# A nanobody against the toxin RelE

The starting design was a nanobody (VHH) of 112 residues, set against the addiction module toxin RelE from Sphingomonas.

Target sequence: MSRIDWTVPALEDLRAIDRWLHKNATPDVAVSIITRIRARARFLEDFPHGGRPHRDGLRILRVIGTSYLIRYRIVADAVQVLRVHHEREDWFVEP

Starting nanobody: EVQLVESGGGLVQAGGSLRLSCVASGIGANVDDMAWYRQPPGNERDWVATIADEIIEYADSVKGRFTVSRDNAKNTLYLQMNSLEPEDTATYYCWDFDREIWGQGTLVTVSS

The two are predicted to dock like this:
């Protein structure tokens, strides 16, 4: 079972998503989406390789039932959640 | 509607080889982004290997002995297991990243 470490950018992403949903949808939708994202990240405690591998050791996990993606990596015994973003936002441009 | 069915398991002596197959069937079935897991008796499922796009990864315990591959025309994922050890005894499962479904498993038993 792996520990889930949320990076500062990932926590900021959650806050931005929450603010956007409160402004452009409803509080109920915002709570639902944030709850699903957090629950999906906890899935990685038992299945750190459950996300599809990407370049440079990065991994992508789809948040089922939403249009959001979790970008993470595995470091020793931990899963580091690096970013959370909408699938229509282009992938972070890698160097 | 997509189903994954593993096969090829059996009893083998240490040092032997087996090739496992995982066939994806159903409307829209494919083996584009897949993984192998194994569950030793009385233990949790452990990751074994991943094949997705051009990326292939192996758990340290099987690296150099196991080879994952796929045949997209046959919707079949393979795991070639060489130099088998008793510690490789487990039920082997395939996993589909996109559909998040498991197969039903195929048992591999490696005797001393």
């Amino acid at each position: 079972m792996s520990r889930i470490d949320w990076t500062v950018p990932a926590l900021e992403d959650l806050r931005a998503i929450d603010r956007w949903l409160h402004k452009n949808a409803t509080p109920d939708v915002a709570v639902s989406i944030i709850t699903r994202i957090r629950a999906r990240a906890r899935f990685l405690e038992d299945f750190p390789h459950g996300g599809r591998p990407h370049r440079d050791g990065l991994r992508i996990l789809r948040v089922i039932g939403t249009s959001y993606l979790i970008r993470y990596r595995i470091v020793a015994d931990a899963v580091q959640v690096l970013r959370v973003h909408h699938e229509r936002e282009d992938w972070f441009v890698e160097p | 509607e997509v189903q994954l069915v593993e096969s090829g398991g059996g009893l083998v002596q240490a040092g032997g080889s087996l090739r496992l197959s995982c066939v994806a069937s159903g409307i829209g079935a494919n083996v584009d982004d897949m993984a192998w897991y194994r569950q030793p008796p009385g233990n949790e499922r452990d990751w074994v290997a991943t094949i997705a796009d051009e990326i292939i990864e192996y758990a340290d315990s099987v690296k150099g002995r196991f080879t994952v591959s796929r045949d997209n025309a046959k919707n079949t994922l393979y795991l070639q297991m060489n130099s088998l050890e008793p510690e490789d005894t487990a039920t082997y499962y395939c996993w589909d990243f996109d559909r998040e479904i498991w197969g039903q498993g195929t048992l591999v038993t490696v005797s001393s």

Numbering runs sequentially along each chain rather than following an antibody scheme. All structures and shifts in binding were computed, and none was confirmed by experiment.

The binder lay across a target loop and the strand following it. Its Phe97, in CDR3, covered the target from Gly50 to Pro53, while CDR2 gathered around Pro53. Three binder acids formed salt bridges with target arginines: Asp33 (CDR1) with Arg52, Glu57 (CDR2) with Arg59, and Glu100 (CDR3) with Arg40. Framework residues Trp47 and Trp102 rested on the target's His49 and Phe47, respectively.

Each candidate was built from the running best, initially this design. Changed residues always belong to the binder, and the residues they touch belong to the target.

## Candidate 1

Thr50Tyr/Phe97Asn/Glu100Ile altered a CDR2 contact with the target's Pro53, the ring covering Gly50 to Pro53, and the acid paired with Arg40. Predicted affinity fell sharply. No reliable pose emerged, so the cause was uncertain, though losing both a broad nonpolar contact and a salt bridge was plausibly costly.

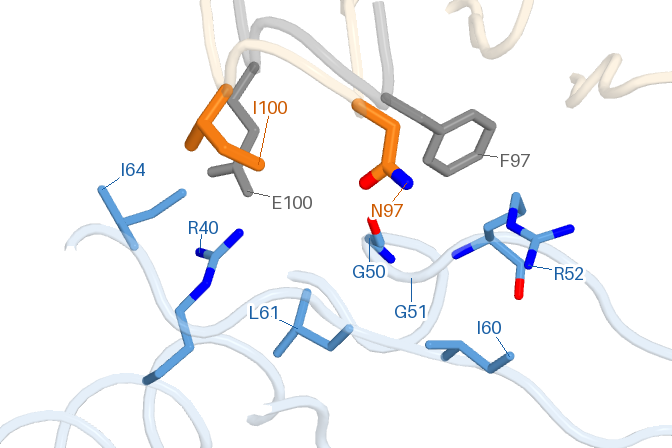
Phe97Asn and Glu100Ile near the target's Arg40, Gly50 and Arg52, with old side chains gray, new ones orange and target residues blue. Dashes in these pictures mark polar contacts in a single prediction; the text follows the consensus of the predictions, so the two can differ.

## Candidate 2

Ala52Ile/Phe97Ala/Glu100Tyr enlarged a small CDR2 residue against the target's Pro53, removed the ring over Gly50 to Pro53, and replaced the partner of Arg40. Modelling suggested much poorer binding. The complex could not be placed with confidence. Isoleucine may have crowded the proline, while alanine offered little surface and tyrosine no charge.

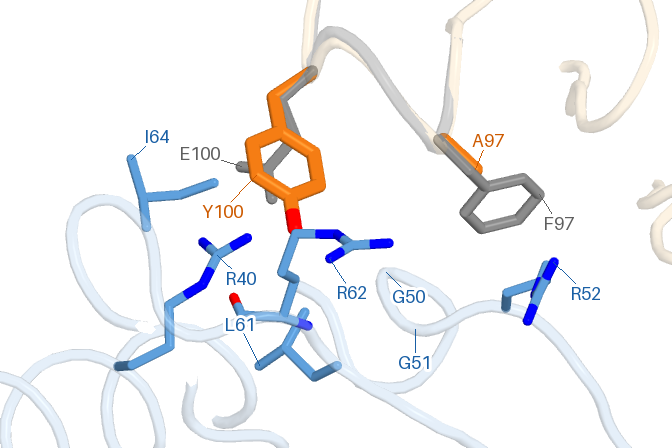
Phe97Ala and Glu100Tyr laid onto the earlier pose, near target Arg40, Arg52 and Ile64.

## Candidate 3

Thr50Ile/Asp53Glu/Ile55Pro lay wholly in CDR2. Thr50 had touched the target's Pro53, Ile55 both Pro53 and His54, and Asp53 nothing consistently. Engineered into the running best, these changes were predicted to loosen binding greatly. The pose was uncertain. Proline restricts the backbone and might have distorted the loop, but its effect was not isolated.

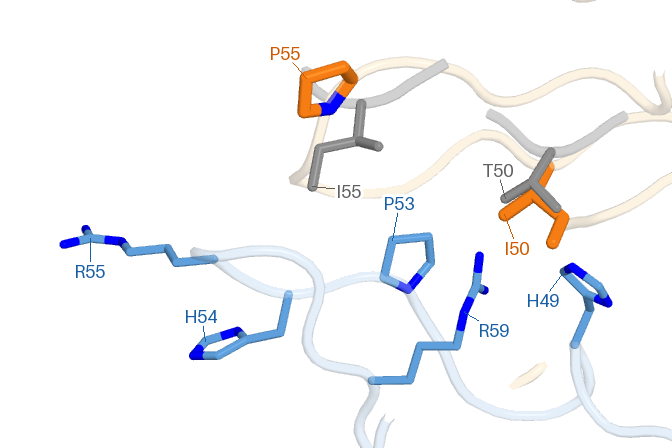
Thr50Ile and Ile55Pro beside target Pro53 and His54.

## Candidate 4

Phe97Ser acted alone on the ring covering the target's Gly50 to Pro53. If it were introduced, binding was expected to weaken. Serine only grazed Arg40 and Gly50, although the binder's framework Tyr37 gained contact with Phe47. Glycines leave the target backbone exposed, and a small polar side chain probably covered that surface poorly.

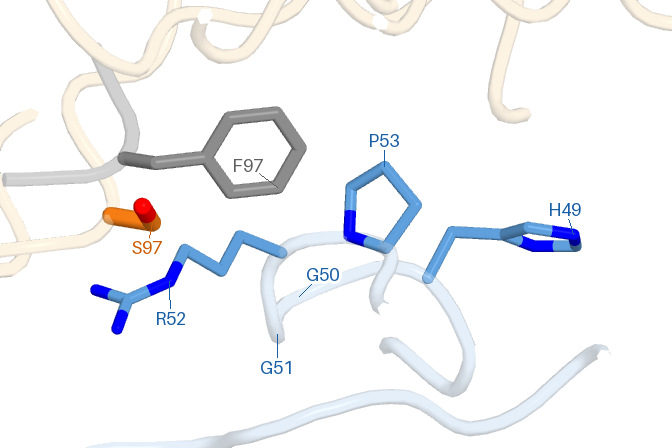
Phe97Ser beside target Gly50, Gly51, Arg52 and Pro53.

## Candidate 5

Asp33Tyr/Ala52Leu/Phe97Leu replaced the acid paired with the target's Arg52, the alanine against Pro53, and the ring spanning both. Assuming the binder acquired all three, the predicted complex was far less stable. No dependable pose was found. Lost charge and crowding near the proline were possible causes, but the three effects could not be separated.

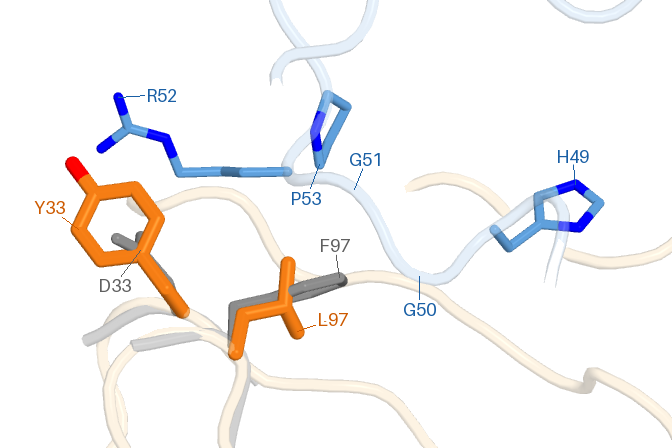
Phe97Leu and Asp33Tyr laid onto the earlier pose, near target Gly51, Arg52 and Pro53.

## Candidate 6

Thr50Phe/Ile55Val/Glu57Tyr changed two contacts with the target's Pro53 and the salt bridge to Arg59. The computed affinity dropped steeply, and the binder's placement was unresolved. Two new aromatic rings may have been too bulky for this edge, and tyrosine could not supply the missing charge.

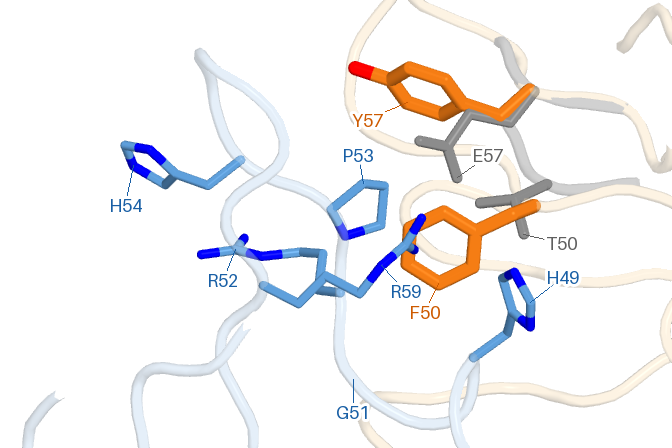
Glu57Tyr and Thr50Phe laid onto the earlier pose, near target Pro53 and Arg59.

## Candidate 7

Asp33Phe/Thr50Ile/Asp53Tyr replaced the partner of the target's Arg52, a contact with Pro53, and an aspartate with no lasting contact. The calculation pointed to much poorer binding and gave no trustworthy pose. Aromatic rings can stack on arginine, but here they may have been poor substitutes for two negative charges.

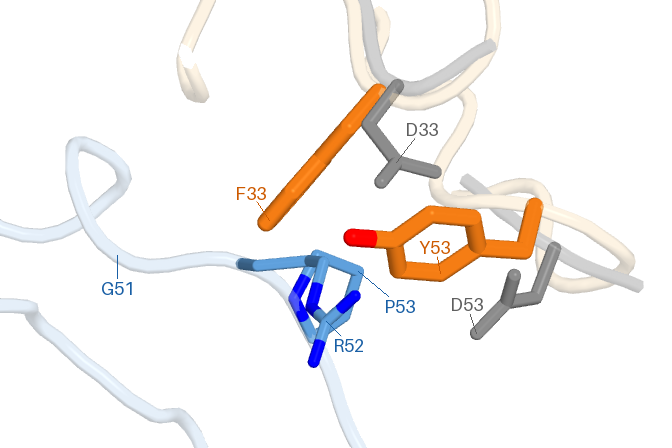
Asp53Tyr and Asp33Phe laid onto the earlier pose, near target Arg52 and Pro53.

## Candidate 8

Ala52Leu/Trp95Ser/Glu100Tyr affected the alanine on the target's Pro53, a CDR3 tryptophan that brushed Gly50, and the acid that met Arg40 and Ile64. Built into the running best, the set greatly loosened predicted binding. Without a credible pose, no single change could be blamed, though this candidate again paired added bulk at binder position 52 with a lost salt bridge.

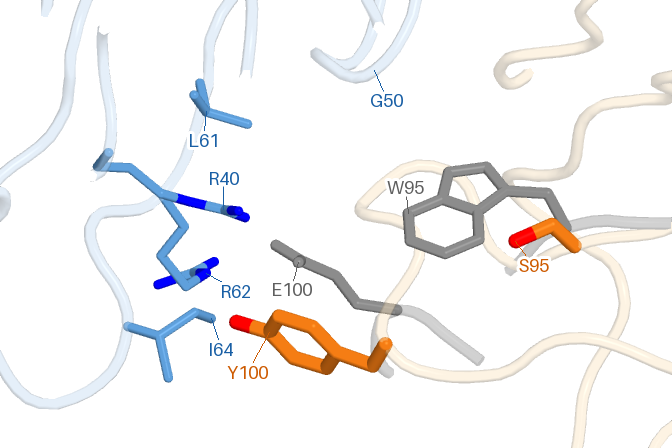
Glu100Tyr and Trp95Ser laid onto the earlier pose, near target Arg40, Gly50 and Ile64.

## Candidate 9

Asp33Leu exchanged the acid that lay against the target's Arg52, and paired with it, for a nonpolar residue of similar size. With this change, binding was expected to weaken. Leucine scarcely reached the arginine, and a new contact between binder Tyr37 and target Phe47 did not compensate. The carboxylate itself therefore seemed to matter.

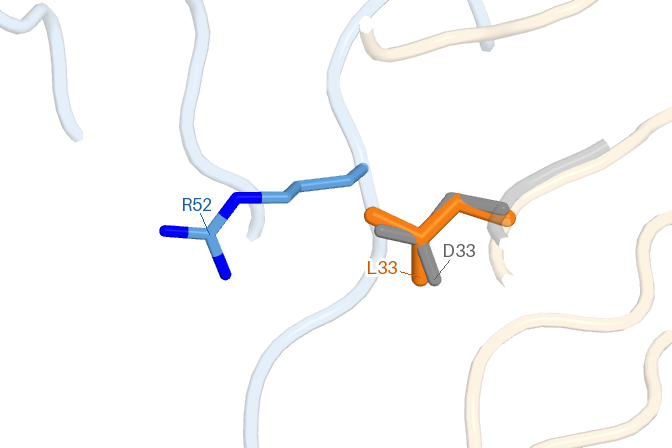
Asp33Leu beside target Arg52.

## Candidate 10

Asp33Leu/Asp53Ile/Phe97Ile replaced the partner of the target's Arg52, the unengaged CDR2 aspartate, and the ring over Gly50 to Pro53. Given these changes, the modelled complex was much less stable. Leu33 rested on Arg52, Ile97 touched Gly51 and Arg52, Ile53 found no steady partner, and Tyr37 met Phe47. Nonpolar contact with the arginine apparently could not replace charge pairing.

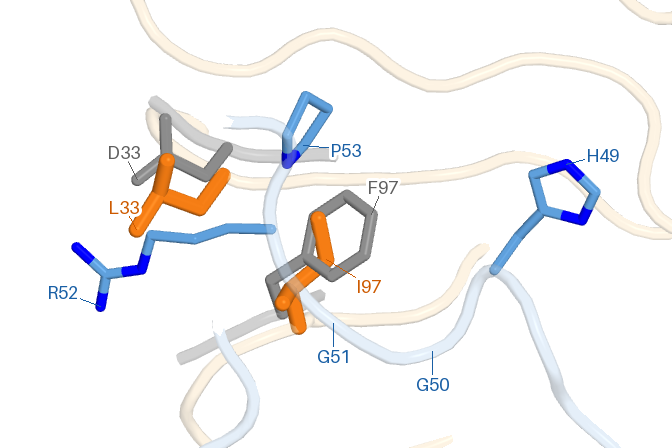
Phe97Ile and Asp33Leu near target Gly51 and Arg52.

## Candidate 11

Phe97Leu/Asp98Asn/Glu100Asp reworked CDR3. Phe97 had covered the target's Gly50 to Pro53, Asp98 had no regular partner, and Glu100 had met Arg40 and Ile64. Predicted affinity rose, and this candidate became the running best.

Leu97 rested on Arg52, Asn98 brushed Arg62 and Ile64, and Asp100 kept the salt bridge and Ile64 contact while also packing against Arg40. Elsewhere, binder Asp53 gained a salt bridge to Arg52, Trp95 settled on Gly50, and Tyr37 met Phe47. The trimmer loop may have let the whole binder seat better, but no one change could be credited.

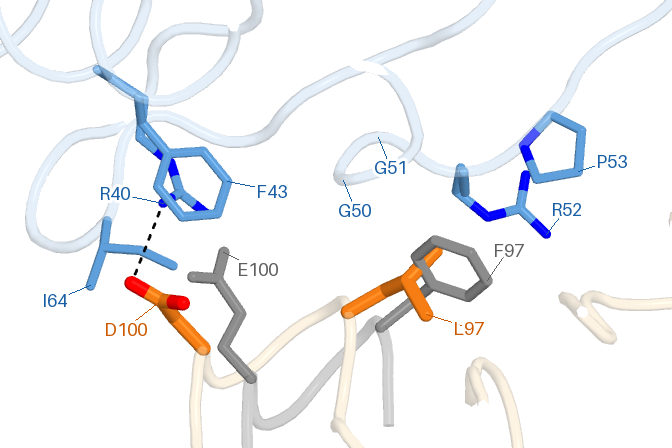
Phe97Leu and Glu100Asp near target Arg40, Arg52 and Ile64.

## Candidate 12

Ala52Val/Ile55Leu/Glu57Phe changed three residues touching the target's Pro53, which also reached Arg52, His54 and Arg59, respectively. Modelling indicated far poorer binding, with no convincing pose. Loss of the Arg59 salt bridge or crowding around the proline could have been responsible.

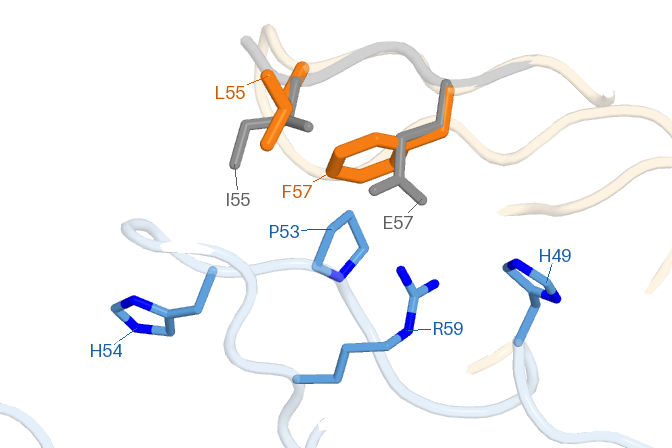
Glu57Phe and Ile55Leu laid onto the earlier pose, near target Pro53, His54 and Arg59.

## Candidate 13

Ile55Ser/Leu97Tyr/Asp100Ile replaced the contact with the target's Pro53 and His54, the leucine on Arg52, and the acid meeting Arg40 and Ile64. Placed in the running best, these changes were predicted to loosen binding.

Tyr97 covered Gly50 to Arg52 and, like Tyr37, hydrogen-bonded to the His49 backbone. However, Ser55 kept only Pro53, Ile100 touched Arg62 and Ile64 but left Arg40, and Asp33 lay against Arg52 without its salt bridge. The two lost ion pairs probably outweighed the gains.

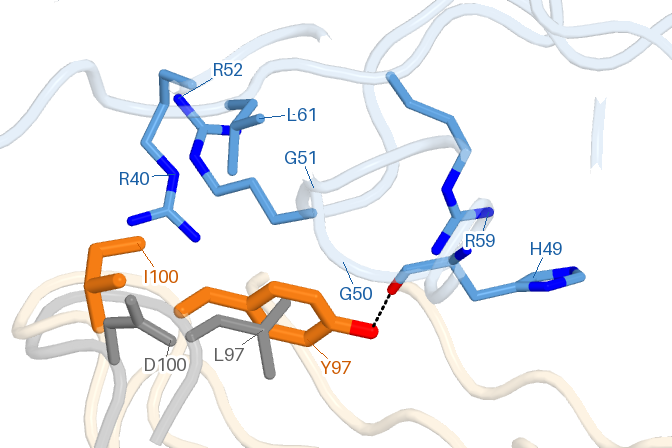
Leu97Tyr and Asp100Ile near target Arg40, His49 and Arg52.

## Candidate 14

Leu97Thr shortened the side chain resting on the target's Arg52. If it were adopted, binding was expected to weaken. Threonine made only glancing contact with Arg40, Gly50 and Arg52. As with serine earlier, a short polar residue seemed unable to fill this space.

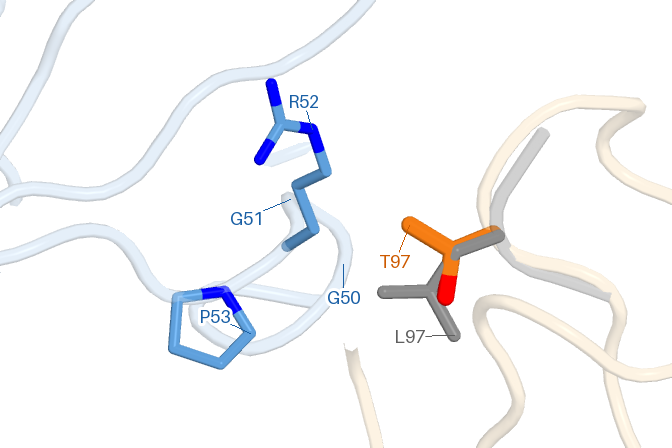
Leu97Thr beside target Gly50, Gly51 and Arg52.

## Candidate 15

Trp95Gln/Leu97Arg/Arg99Lys altered the ring now lying on the target's Phe43 and Gly50, the leucine on Arg52, and a faint contact with Ile64. Assuming all three were made, the computed complex was far less stable. Its geometry remained uncertain. A positive charge beside the target's Arg52 could have been repelled, and the lost ring may have added to the cost.

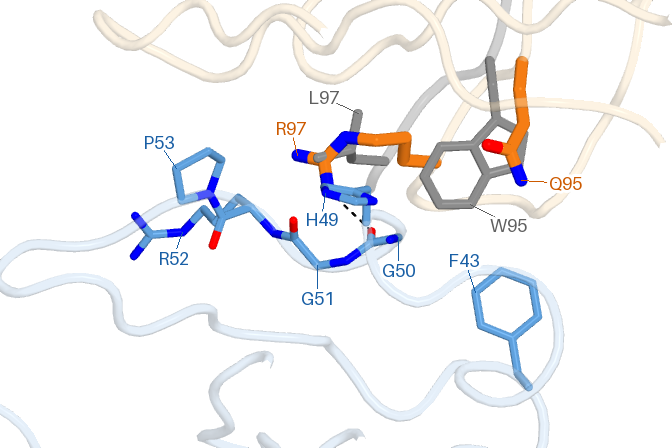
Leu97Arg and Trp95Gln near target Phe43, Gly50 and Arg52.

## Candidate 16

Trp95His put a smaller ring in place of the one lying on the target's Phe43 and Gly50. Predicted affinity went up, making this the running best. Histidine only skimmed those residues, so its own contacts did not explain the gain. Binder Asp33 now packed against Arg52 and Asp100 against Phe43, suggesting a modest resettling of the interface.

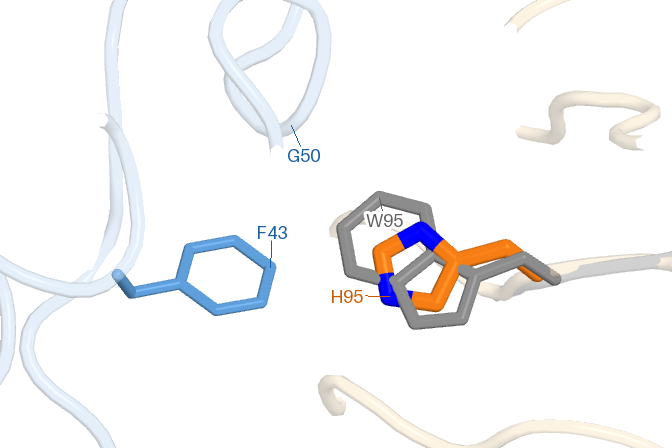
Trp95His beside target Phe43 and Gly50.

## Candidate 17

Asp33Leu/Asp53Val/Asp100Trp replaced both acids paired with the target's Arg52, along with the one paired with Arg40 beside Phe43 and Ile64. The calculation suggested much poorer binding and produced no reliable pose. Giving up three salt bridges on so basic a surface was the likeliest cause, although tryptophan's bulk may have contributed.

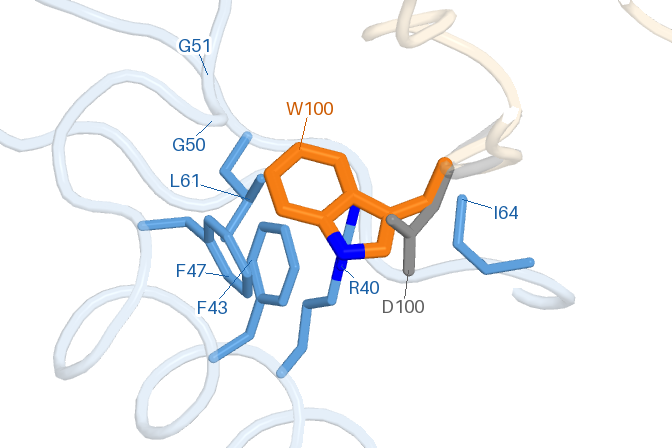
Asp100Trp laid onto the earlier pose, near target Arg40, Phe43 and Ile64.

## Candidate 18

Leu97Thr/Arg99Lys/Asp100Gln changed the leucine now covering the target's Gly50 to Arg52, the arginine brushing Ile64, and the acid paired with Arg40. Engineered into the running best, the set was predicted to loosen binding severely.

Thr97 kept only Arg52, and Lys99 had no steady contact. Gln100 touched Arg40 and Ile64 and hydrogen-bonded to Arg40 and the Gly50 backbone. Threonine, already unfavorable alone, probably accounted for part of the loss.

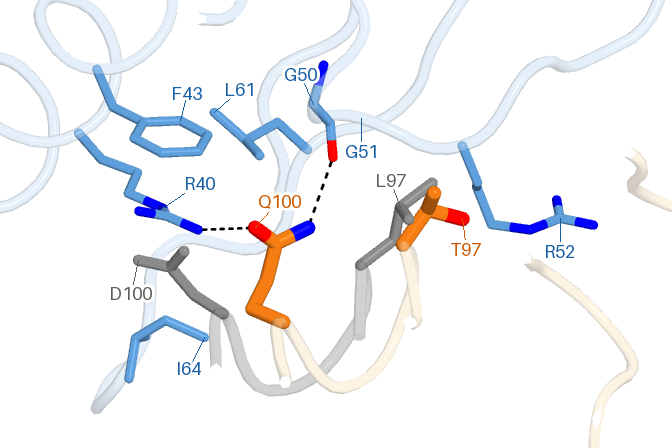
Asp100Gln and Leu97Thr near target Arg40, Gly50 and Arg52.

## Candidate 19

His95Trp/Arg99Lys/Asp100Gln replaced the histidine skimming the target's Phe43 and Gly50, the arginine brushing Ile64, and the acid meeting Arg40, Phe43 and Ile64. If these changes were introduced, binding was expected to improve, and the candidate became the running best.

Trp95 lay on Phe43 and hydrogen-bonded to the Gly50 backbone, while Lys99 only brushed Ile64. Gln100 touched Ile64 and hydrogen-bonded to Arg40 and the Arg62 backbone. Binder Tyr37 gained hydrogen bonds to the backbone of His49 and Gly50, and Ala52 met Arg52.

This network plausibly repaid the lost salt bridge, since an amide can both donate and accept hydrogen bonds. Candidate 18 had carried the same Lys99 and Gln100, so their value seemed to depend on Trp95, Leu97 or both.

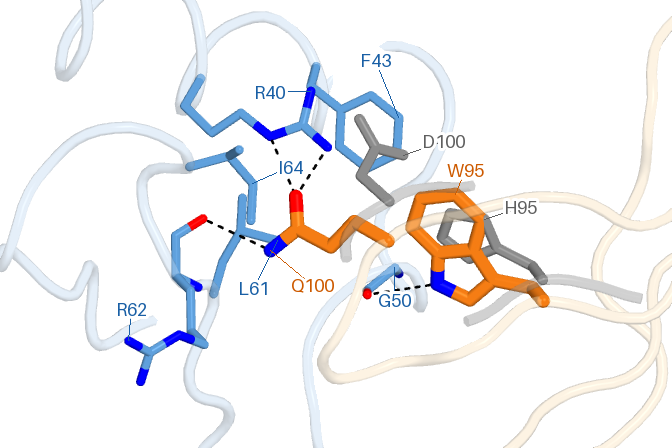
Asp100Gln and His95Trp near target Arg40, Phe43, Gly50 and Arg62.

## The resulting design

Candidate 19 was the best overall, with a confidently modelled interface and predicted binding far better than at the start. It differed by Phe97Leu/Asp98Asn/Arg99Lys/Glu100Gln, position 95 having returned to tryptophan.

Final nanobody: EVQLVESGGGLVQAGGSLRLSCVASGIGANVDDMAWYRQPPGNERDWVATIADEIIEYADSVKGRFTVSRDNAKNTLYLQMNSLEPEDTATYYCWDLNKQIWGQGTLVTVSS

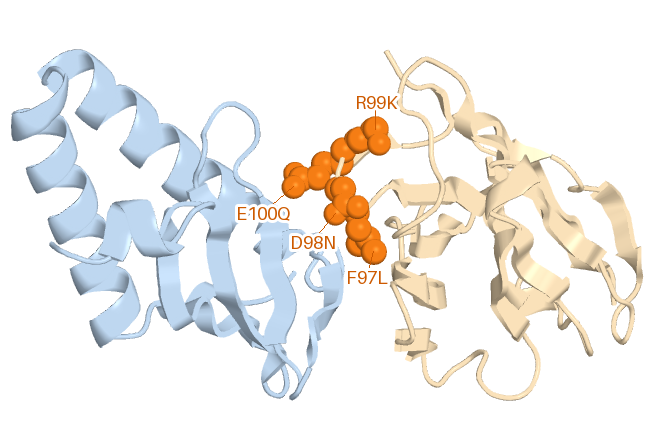
The whole final complex, with the target pale blue, the binder pale orange and side chains that differ from the start as orange spheres.

## What the predictions favored

The predictions favored acids facing the target's arginines: binder Asp33 and Asp53 at Arg52, and Glu57 at Arg59. Only Asp33 was tested alone. Position 100 did best with a polar partner for Arg40, either an acid or, with suitable neighbors, glutamine.

Position 97 called for a sizeable nonpolar side chain over the target's Gly51 and Arg52, with leucine in the best design. At position 95, tryptophan and histidine were each favored beside Phe43 and Gly50, depending on context. Framework Tyr37, Arg45, Trp47 and Trp102 covered the target loop around Phe47 and His49, though none was varied.

Around the target's Pro53, the predictions favored keeping compact Thr50 and Ala52 alongside Ile55, although these were only ever changed in combinations. The changes to avoid were short polar residues at position 97, sets that added bulk near the proline and, most consistently, sets that traded the binder's acids for hydrophobic side chains.